Nanobody variants against methylated-DNA--protein-cysteine methyltransferase

The target is methylated-DNA--protein-cysteine methyltransferase: MNNAYCYETQIGKIVIVENGTSITQLCFGEDIPKDVTILETDLLKEANKELEEYFRGKREKFDLSFDPQGTEFQKKVWKALQEIPYGKTYSYKNVAVNIGNEKACRAVGMANNKNPIPIFIPCHRVIGANGSLVGYAGGLDVKEKLLKIEKENSKG

Starting nanobody, numbered sequentially along the chain: QVQLVESGGALVQPGGSLRLSCAASGFTVRSYSMRWYRQAPGKEREWVAGIAYLVDETSYEDSVKGRFTISRDDARNTVYLQMNSLKPEDTAVYYCAAARVDPDDEGKIIDYWGQGTQVTVSS

Co-folded model of the target and the binder:
Amino acid sequence: MNNAYCYETQIGKIVIVENGTSITQLCFGEDIPKDVTILETDLLKEANKELEEYFRGKREKFDLSFDPQGTEFQKKVWKALQEIPYGKTYSYKNVAVNIGNEKACRAVGMANNKNPIPIFIPCHRVIGANGSLVGYAGGLDVKEKLLKIEKENSKG
Amino acid sequence: QVQLVESGGALVQPGGSLRLSCAASGFTVRSYSMRWYRQAPGKEREWVAGIAYLVDETSYEDSVKGRFTISRDDARNTVYLQMNSLKPEDTAVYYCAAARVDPDDEGKIIDYWGQGTQVTVSS
């Protein structure tokens, strides 16, 4: 069954949702999605622990299973996002190239914006071709903060 | 030296099948996104299918979806295109291509192309 819990972080309150084995959502704010049980499971405790380590600059990769819901194309994009190295950024074209369809640039951008598990699936690592920050579910301030954490704590 | 060598192109009757091979040297196929393109006479080269960098996620152009399958064999360092239910419209030179994004060089895209193999679908 789906369980959710609200956590306080240095970027504000977030809600993490899991389905018994995998993380399925991360929502900015304190609003709990409908049709979930409010229960801090061991999986949610681990997810929050790893997230705290990430914010302190002590974790580059998450040891969690993700099961985001979406179209087959969206899932392909979200898997490709997970391959963007910590502390690096890719353009939408870079992601389209990595999924093997460089003509899919606009569709990649749309899928990136619909990422249901931000931070854990690093959609914040995708920026415009000219280096501009484009929209982000938690706001551009959060995106800038995430990128700064990663830049300051990456080895290269 | 980086090289991509396509093989398996042939003349086949409509409804037939072919498997194209793309043998790579000078790099590991899993470390690149691998793609098939085709170019029919008098037409622009078009993307046909791709398999993602590092993971086994595949994508297809709508007109070949359900008929063509791209796959990767890491042990042979080879990419395949299985083509079933071939139609005269599939007649083209088929090209294998590899691309890599270099995150340490401002996301520069490095790509390589094979020489192509001719597929002809005719009675």

Every structure and effect on binding described here is a computed prediction rather than a measurement.

Q: What does S33N/I51V, in the binder's CDR1 and CDR2, do?

A: Computed binding goes down sharply, and the start remains the parent sequence. Ser33 hydrogen-bonds to the backbone of target Val97 and rests against Asn98, while binder Ile51 only grazes target Ile99 and Gly100. The variant has no reliable placement, and neither mutation can be blamed alone.

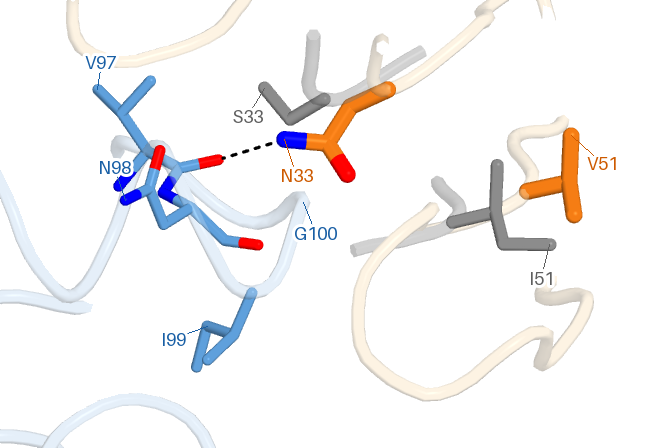
S33N/I51V near target Val97 to Gly100, with old side chains gray, new ones orange and target residues blue. Here and below, any dashes link polar atoms that lie close in one sampled model; the discussion ignores those that don't recur across predictions.

Q: How does P103E, in CDR3, fare?

A: It scores far below the parent sequence. Pro103 lies against target loop residues Pro85, Lys88 and Tyr90, whereas the glutamate variant cannot be placed with confidence. Proline's compact, rigid ring probably both fits this patch and shapes CDR3.

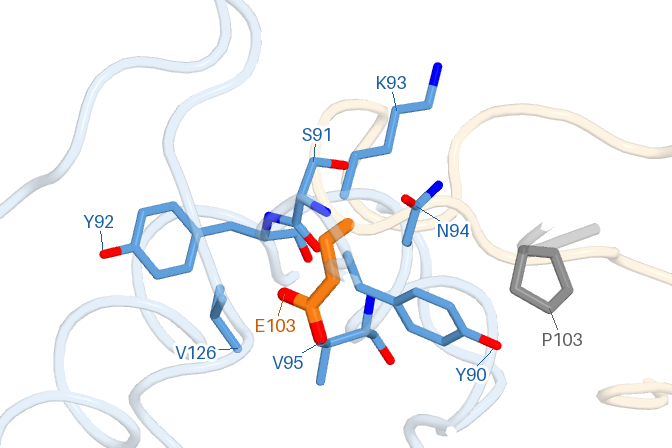
P103E laid onto the parent sequence's pose, near target Tyr90 to Val95.

Q: What follows from L54R, in CDR2?

A: This variant is expected to be a stronger binder and becomes the parent sequence. Leucine hardly reaches Glu83 on a target helix, but arginine lies against it and forms a salt bridge, the likely source of the gain. Binder Tyr53 also comes into contact with that glutamate.

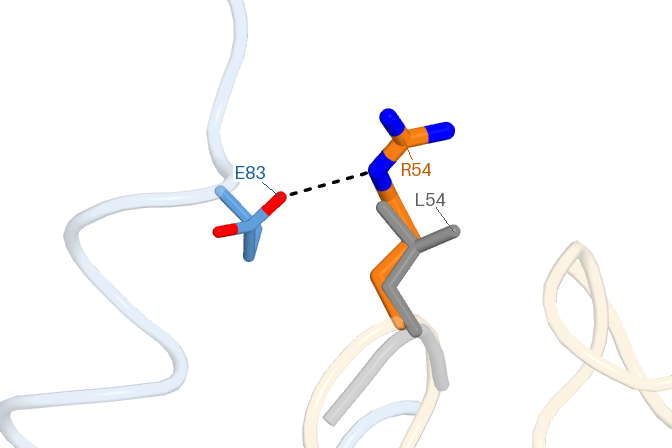
L54R beside target Glu83.

Q: What happens when S33A/S59E changes CDR1 and CDR2 together?

A: Computed binding goes up, and both mutations are carried forward. Ala33 loses serine's hydrogen bond to target Val97 but still touches Asn98. Where Ser59 only brushed the target, Glu59 packs against Phe73, forms a salt bridge with Lys76 and hydrogen-bonds to Asn101. In CDR3, Glu106 gains contacts, including a salt bridge with target Lys88, while binder Val101 and Pro103 lose some. The new polar bonds plausibly help, but the two mutations' contributions are not separated.

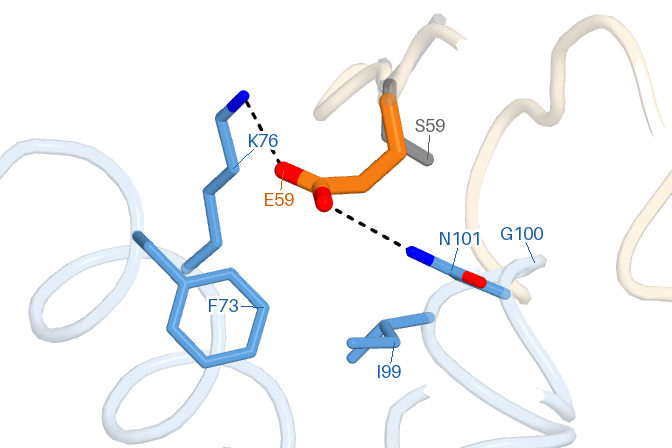
S59E among target Phe73, Lys76 and Asn101.

Q: How does Y53E, in CDR2, compare?

A: It is expected to be a much weaker binder and is dropped. Tyr53 contacts target Glu83 and Asn98, sharing a backbone hydrogen bond with the latter. The variant yields no dependable pose. A negative charge so near target Glu83 may be repelled.

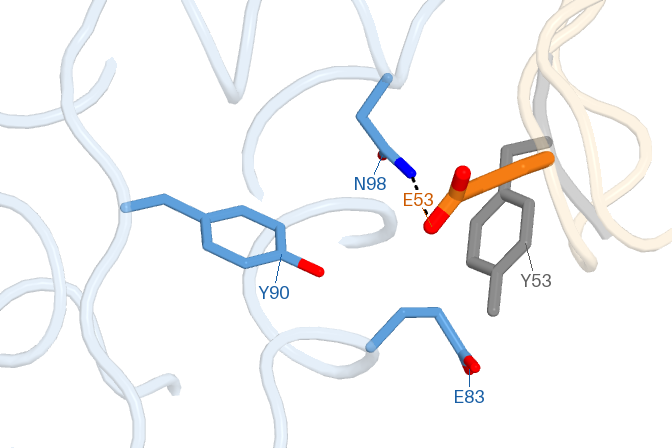
Y53E with target Glu83, Tyr90 and Asn98.

Q: What is the effect of R35Y/G50S, in CDR1 and CDR2?

A: The pair scores far below the parent sequence. Arg35 rests on target Gly100 and forms a salt bridge with Glu102, while binder Gly50 just reaches target Gly100. Lost charge pairing or crowding could be responsible, but with two mutations and no trustworthy pose the cause stays open.

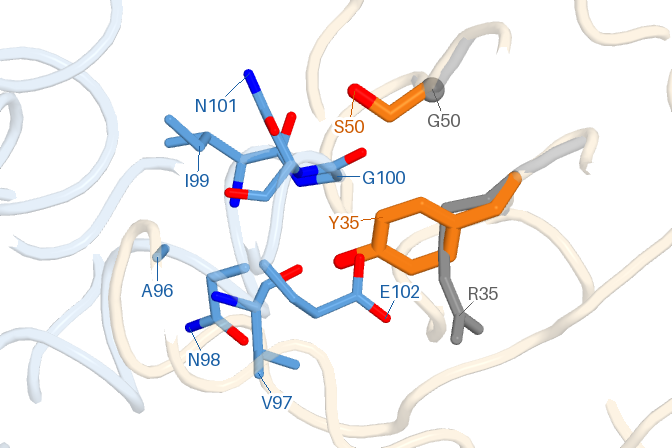
R35Y/G50S laid onto the parent sequence's pose, near target Ala96 to Glu102.

Q: What does A33V do in CDR1?

A: Computed binding goes down, so alanine stays. Valine keeps the contact with target Asn98 and adds Val97, and CDR3 regains some packing. However, binder Arg35 and Glu59 lose packing against target Gly100 and Lys76 respectively, and binder Glu106 loses its salt bridge. The branched side chain may be bulky enough to shift its neighbors.

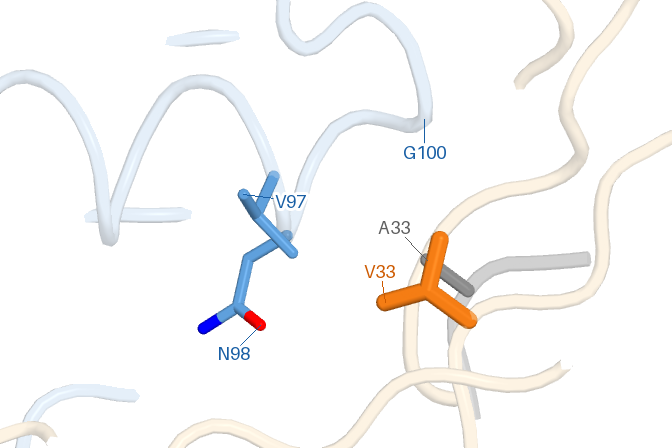
A33V beside target Val97, Asn98 and Gly100.

Q: How does the CDR2 pair Y53M/E57K fare?

A: Computed binding falls steeply, leaving no reliable pose. The variant removes both the ring that touches target Glu83 and Asn98 and the glutamate that lies along target Lys76 and forms a salt bridge with Lys79. A lysine facing two lysines could be repelled, although E57K is not tested alone.

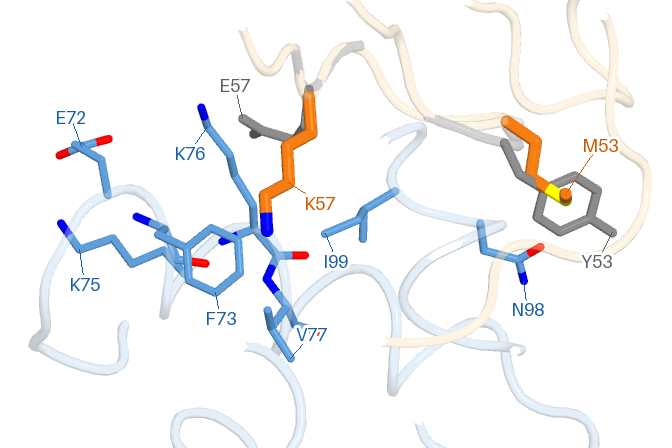
Y53M/E57K laid onto the parent sequence's pose, near target Phe73, Lys76 and Asn98.

Q: What about I51S, also in CDR2?

A: It scores far below the parent sequence and cannot be placed reliably. Ile51 only grazes target Ile99, so direct contacts do not explain the loss. This position usually faces the nanobody's core, suggesting that isoleucine supports the shape of CDR2.

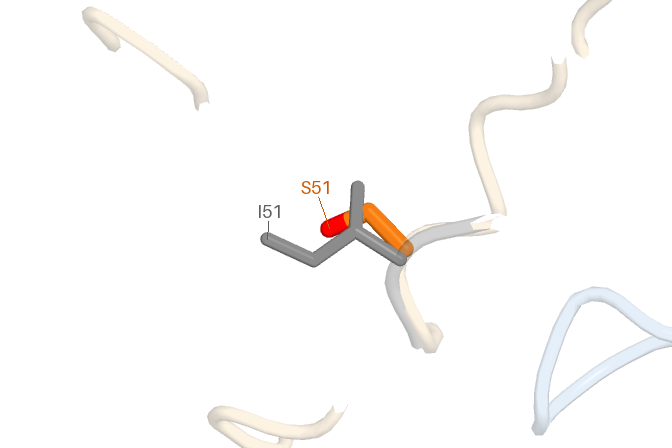
I51S, with no target residue close enough to be drawn.

Q: What comes of V55I, in the same loop?

A: The variant scores above the parent sequence and replaces it. Valine scarcely meets target Glu83, whereas isoleucine settles against Lys79, Ala80 and Glu83. One more carbon apparently lets it reach the helix, where alanine and the stems of the charged side chains offer nonpolar surface. Binder Glu59 loses packing against target Lys76 but keeps the salt bridge.

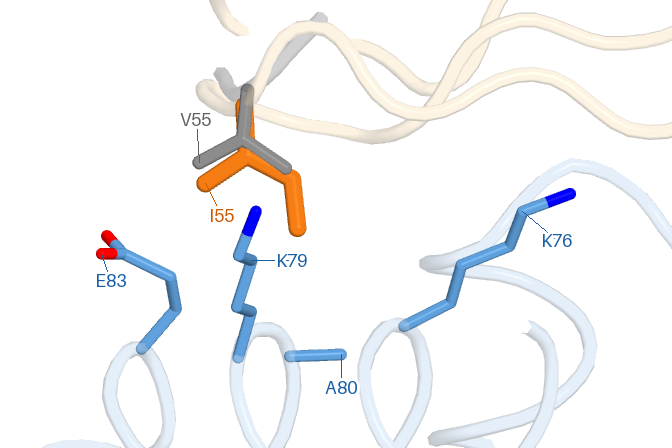
V55I with target Lys76, Lys79, Ala80 and Glu83.

Q: How does P103R, in CDR3, compare?

A: It is expected to be a far weaker binder. Proline's fit against target Pro85, Lys88 and Tyr90 gives way to an uncertain pose. Since both charges fare badly here, losing proline's shape seems to matter more than the sign of the charge.

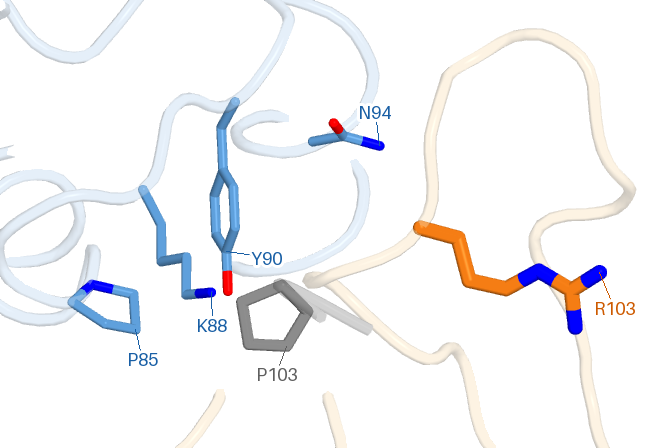
P103R laid onto the parent sequence's pose, near target Pro85, Lys88 and Tyr90.

Q: What does T58V do in CDR2?

A: Computed binding is about unchanged, and threonine is retained. Both residues hydrogen-bond to target Lys76 through their backbone, which probably makes the hydroxyl dispensable. Elsewhere, binder Glu59 regains packing against that lysine, and binder Asp111 approaches the like-charged target Glu102.

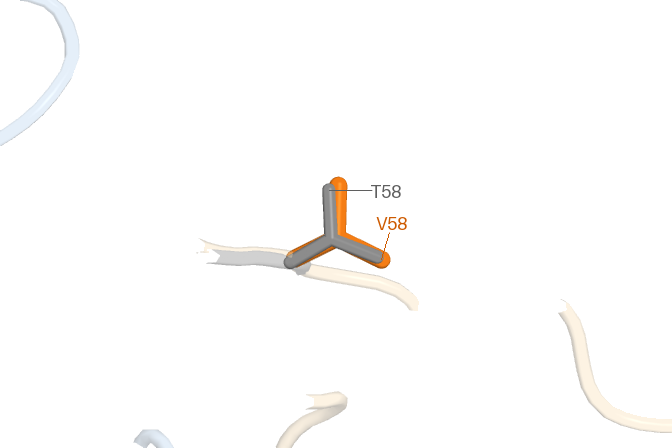
T58V, with no target residue close enough to be drawn.

Q: What happens with E59Y, one position along?

A: Computed binding goes down a long way. Tyrosine packs against target Phe73, Lys76 and Ile99, but the salt bridge to Lys76 and the hydrogen bond to Asn101 are gone. Aromatic packing appears to be a poor substitute for these polar bonds.

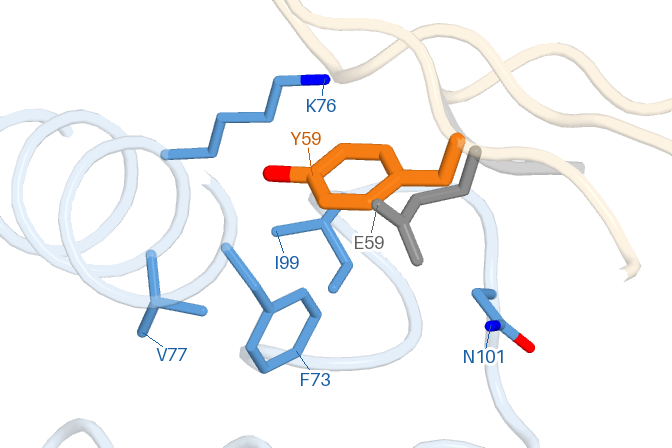
E59Y among target Phe73, Lys76, Ile99 and Asn101.

Q: How does I55G, in CDR2, fare?

A: It scores below the parent sequence. Isoleucine covers target Lys79, Ala80 and Glu83, while glycine makes no lasting contact. This agrees with the idea that nonpolar reach helps here, though glycine may also loosen the loop.

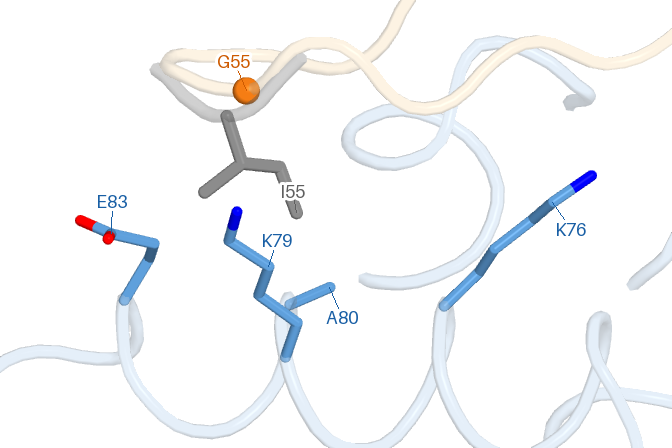
I55G opposite target Lys79, Ala80 and Glu83.

Q: What is the effect of E59D, in CDR2?

A: It scores about level with the parent sequence, which keeps glutamate. Aspartate gives up packing against target Phe73 and Asn101 but preserves the Lys76 salt bridge and Asn101 hydrogen bond. Binder Asp111 again nears target Glu102. Taken with E59Y, this suggests that the carboxylate matters more than the packing.

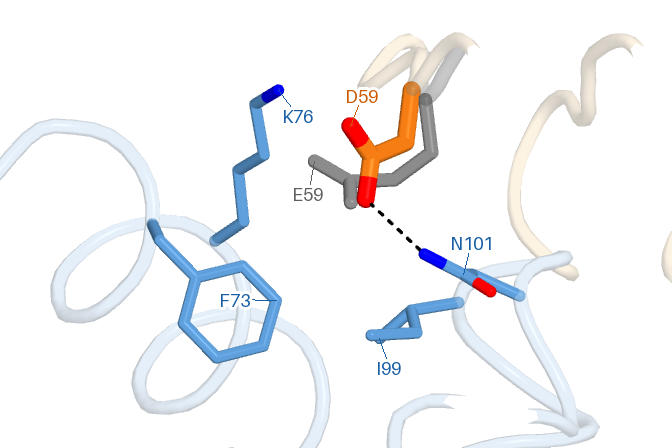
E59D among target Phe73, Lys76 and Asn101.

Q: What does Y53Q do in CDR2?

A: Computed binding holds about steady, and tyrosine stays. Glutamine loses the contact with target Glu83, but keeps the packing and backbone bond with Asn98 and adds another hydrogen bond to it. The ring therefore seems replaceable, and the contrast with similarly sized glutamate points to charge as the trouble in Y53E.

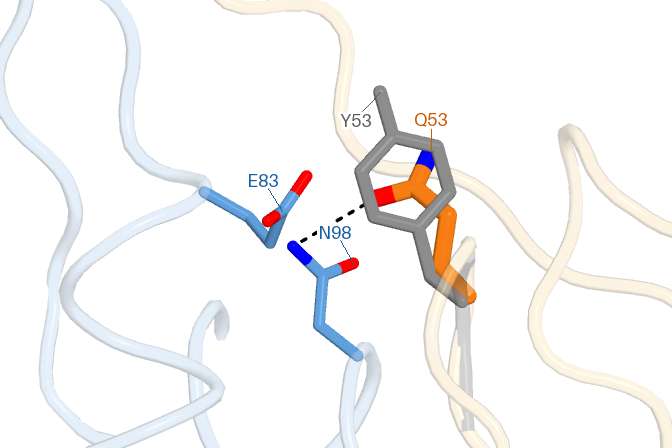
Y53Q with target Glu83 and Asn98.

The best design overall carries S33A/L54R/V55I/S59E, scores far above the start and has a confidently predicted interface: QVQLVESGGALVQPGGSLRLSCAASGFTVRSYAMRWYRQAPGKEREWVAGIAYRIDETEYEDSVKGRFTISRDDARNTVYLQMNSLKPEDTAVYYCAAARVDPDDEGKIIDYWGQGTQVTVSS

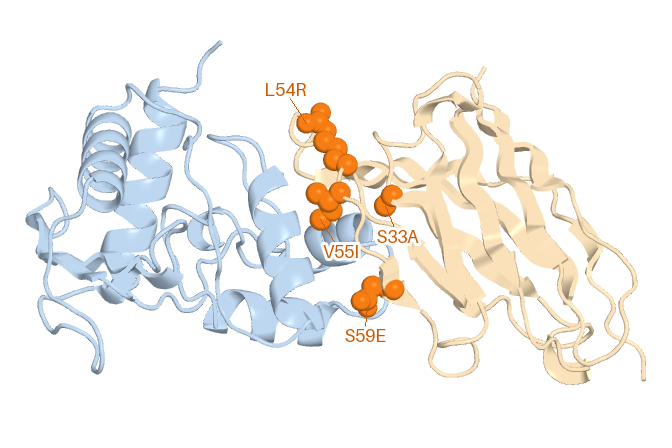
The final complex, with the target pale blue, the binder pale orange and side chains that differ from the start as orange spheres.

The predictions favor a CDR2 that complements the target's charged helix: Arg54 for target Glu83, Glu57 for target Lys79, and glutamate or aspartate at 59 for target Lys76 and nearby Asn101. Binder position 55 does best with isoleucine's nonpolar reach. Positions 53 and 58 bond through their backbones, accepting tyrosine or glutamine and threonine or valine respectively.

The favored design also keeps a small residue at 33, with binder Arg35, Tyr37 and Trp47 along the target loop from Gly100 to Glu102. In CDR3, Pro103 sits against target Pro85, Lys88 and Tyr90, accompanied by untested contacts from binder Val101, Asp104, Gly107 and Ile109. The predictions disfavor glutamate at 53, tyrosine at 59, glycine at 55, valine at 33, serine at 51 and either charge at 103. Replacing Arg35, Gly50 or Glu57 also looks risky, though that evidence comes only from paired mutations.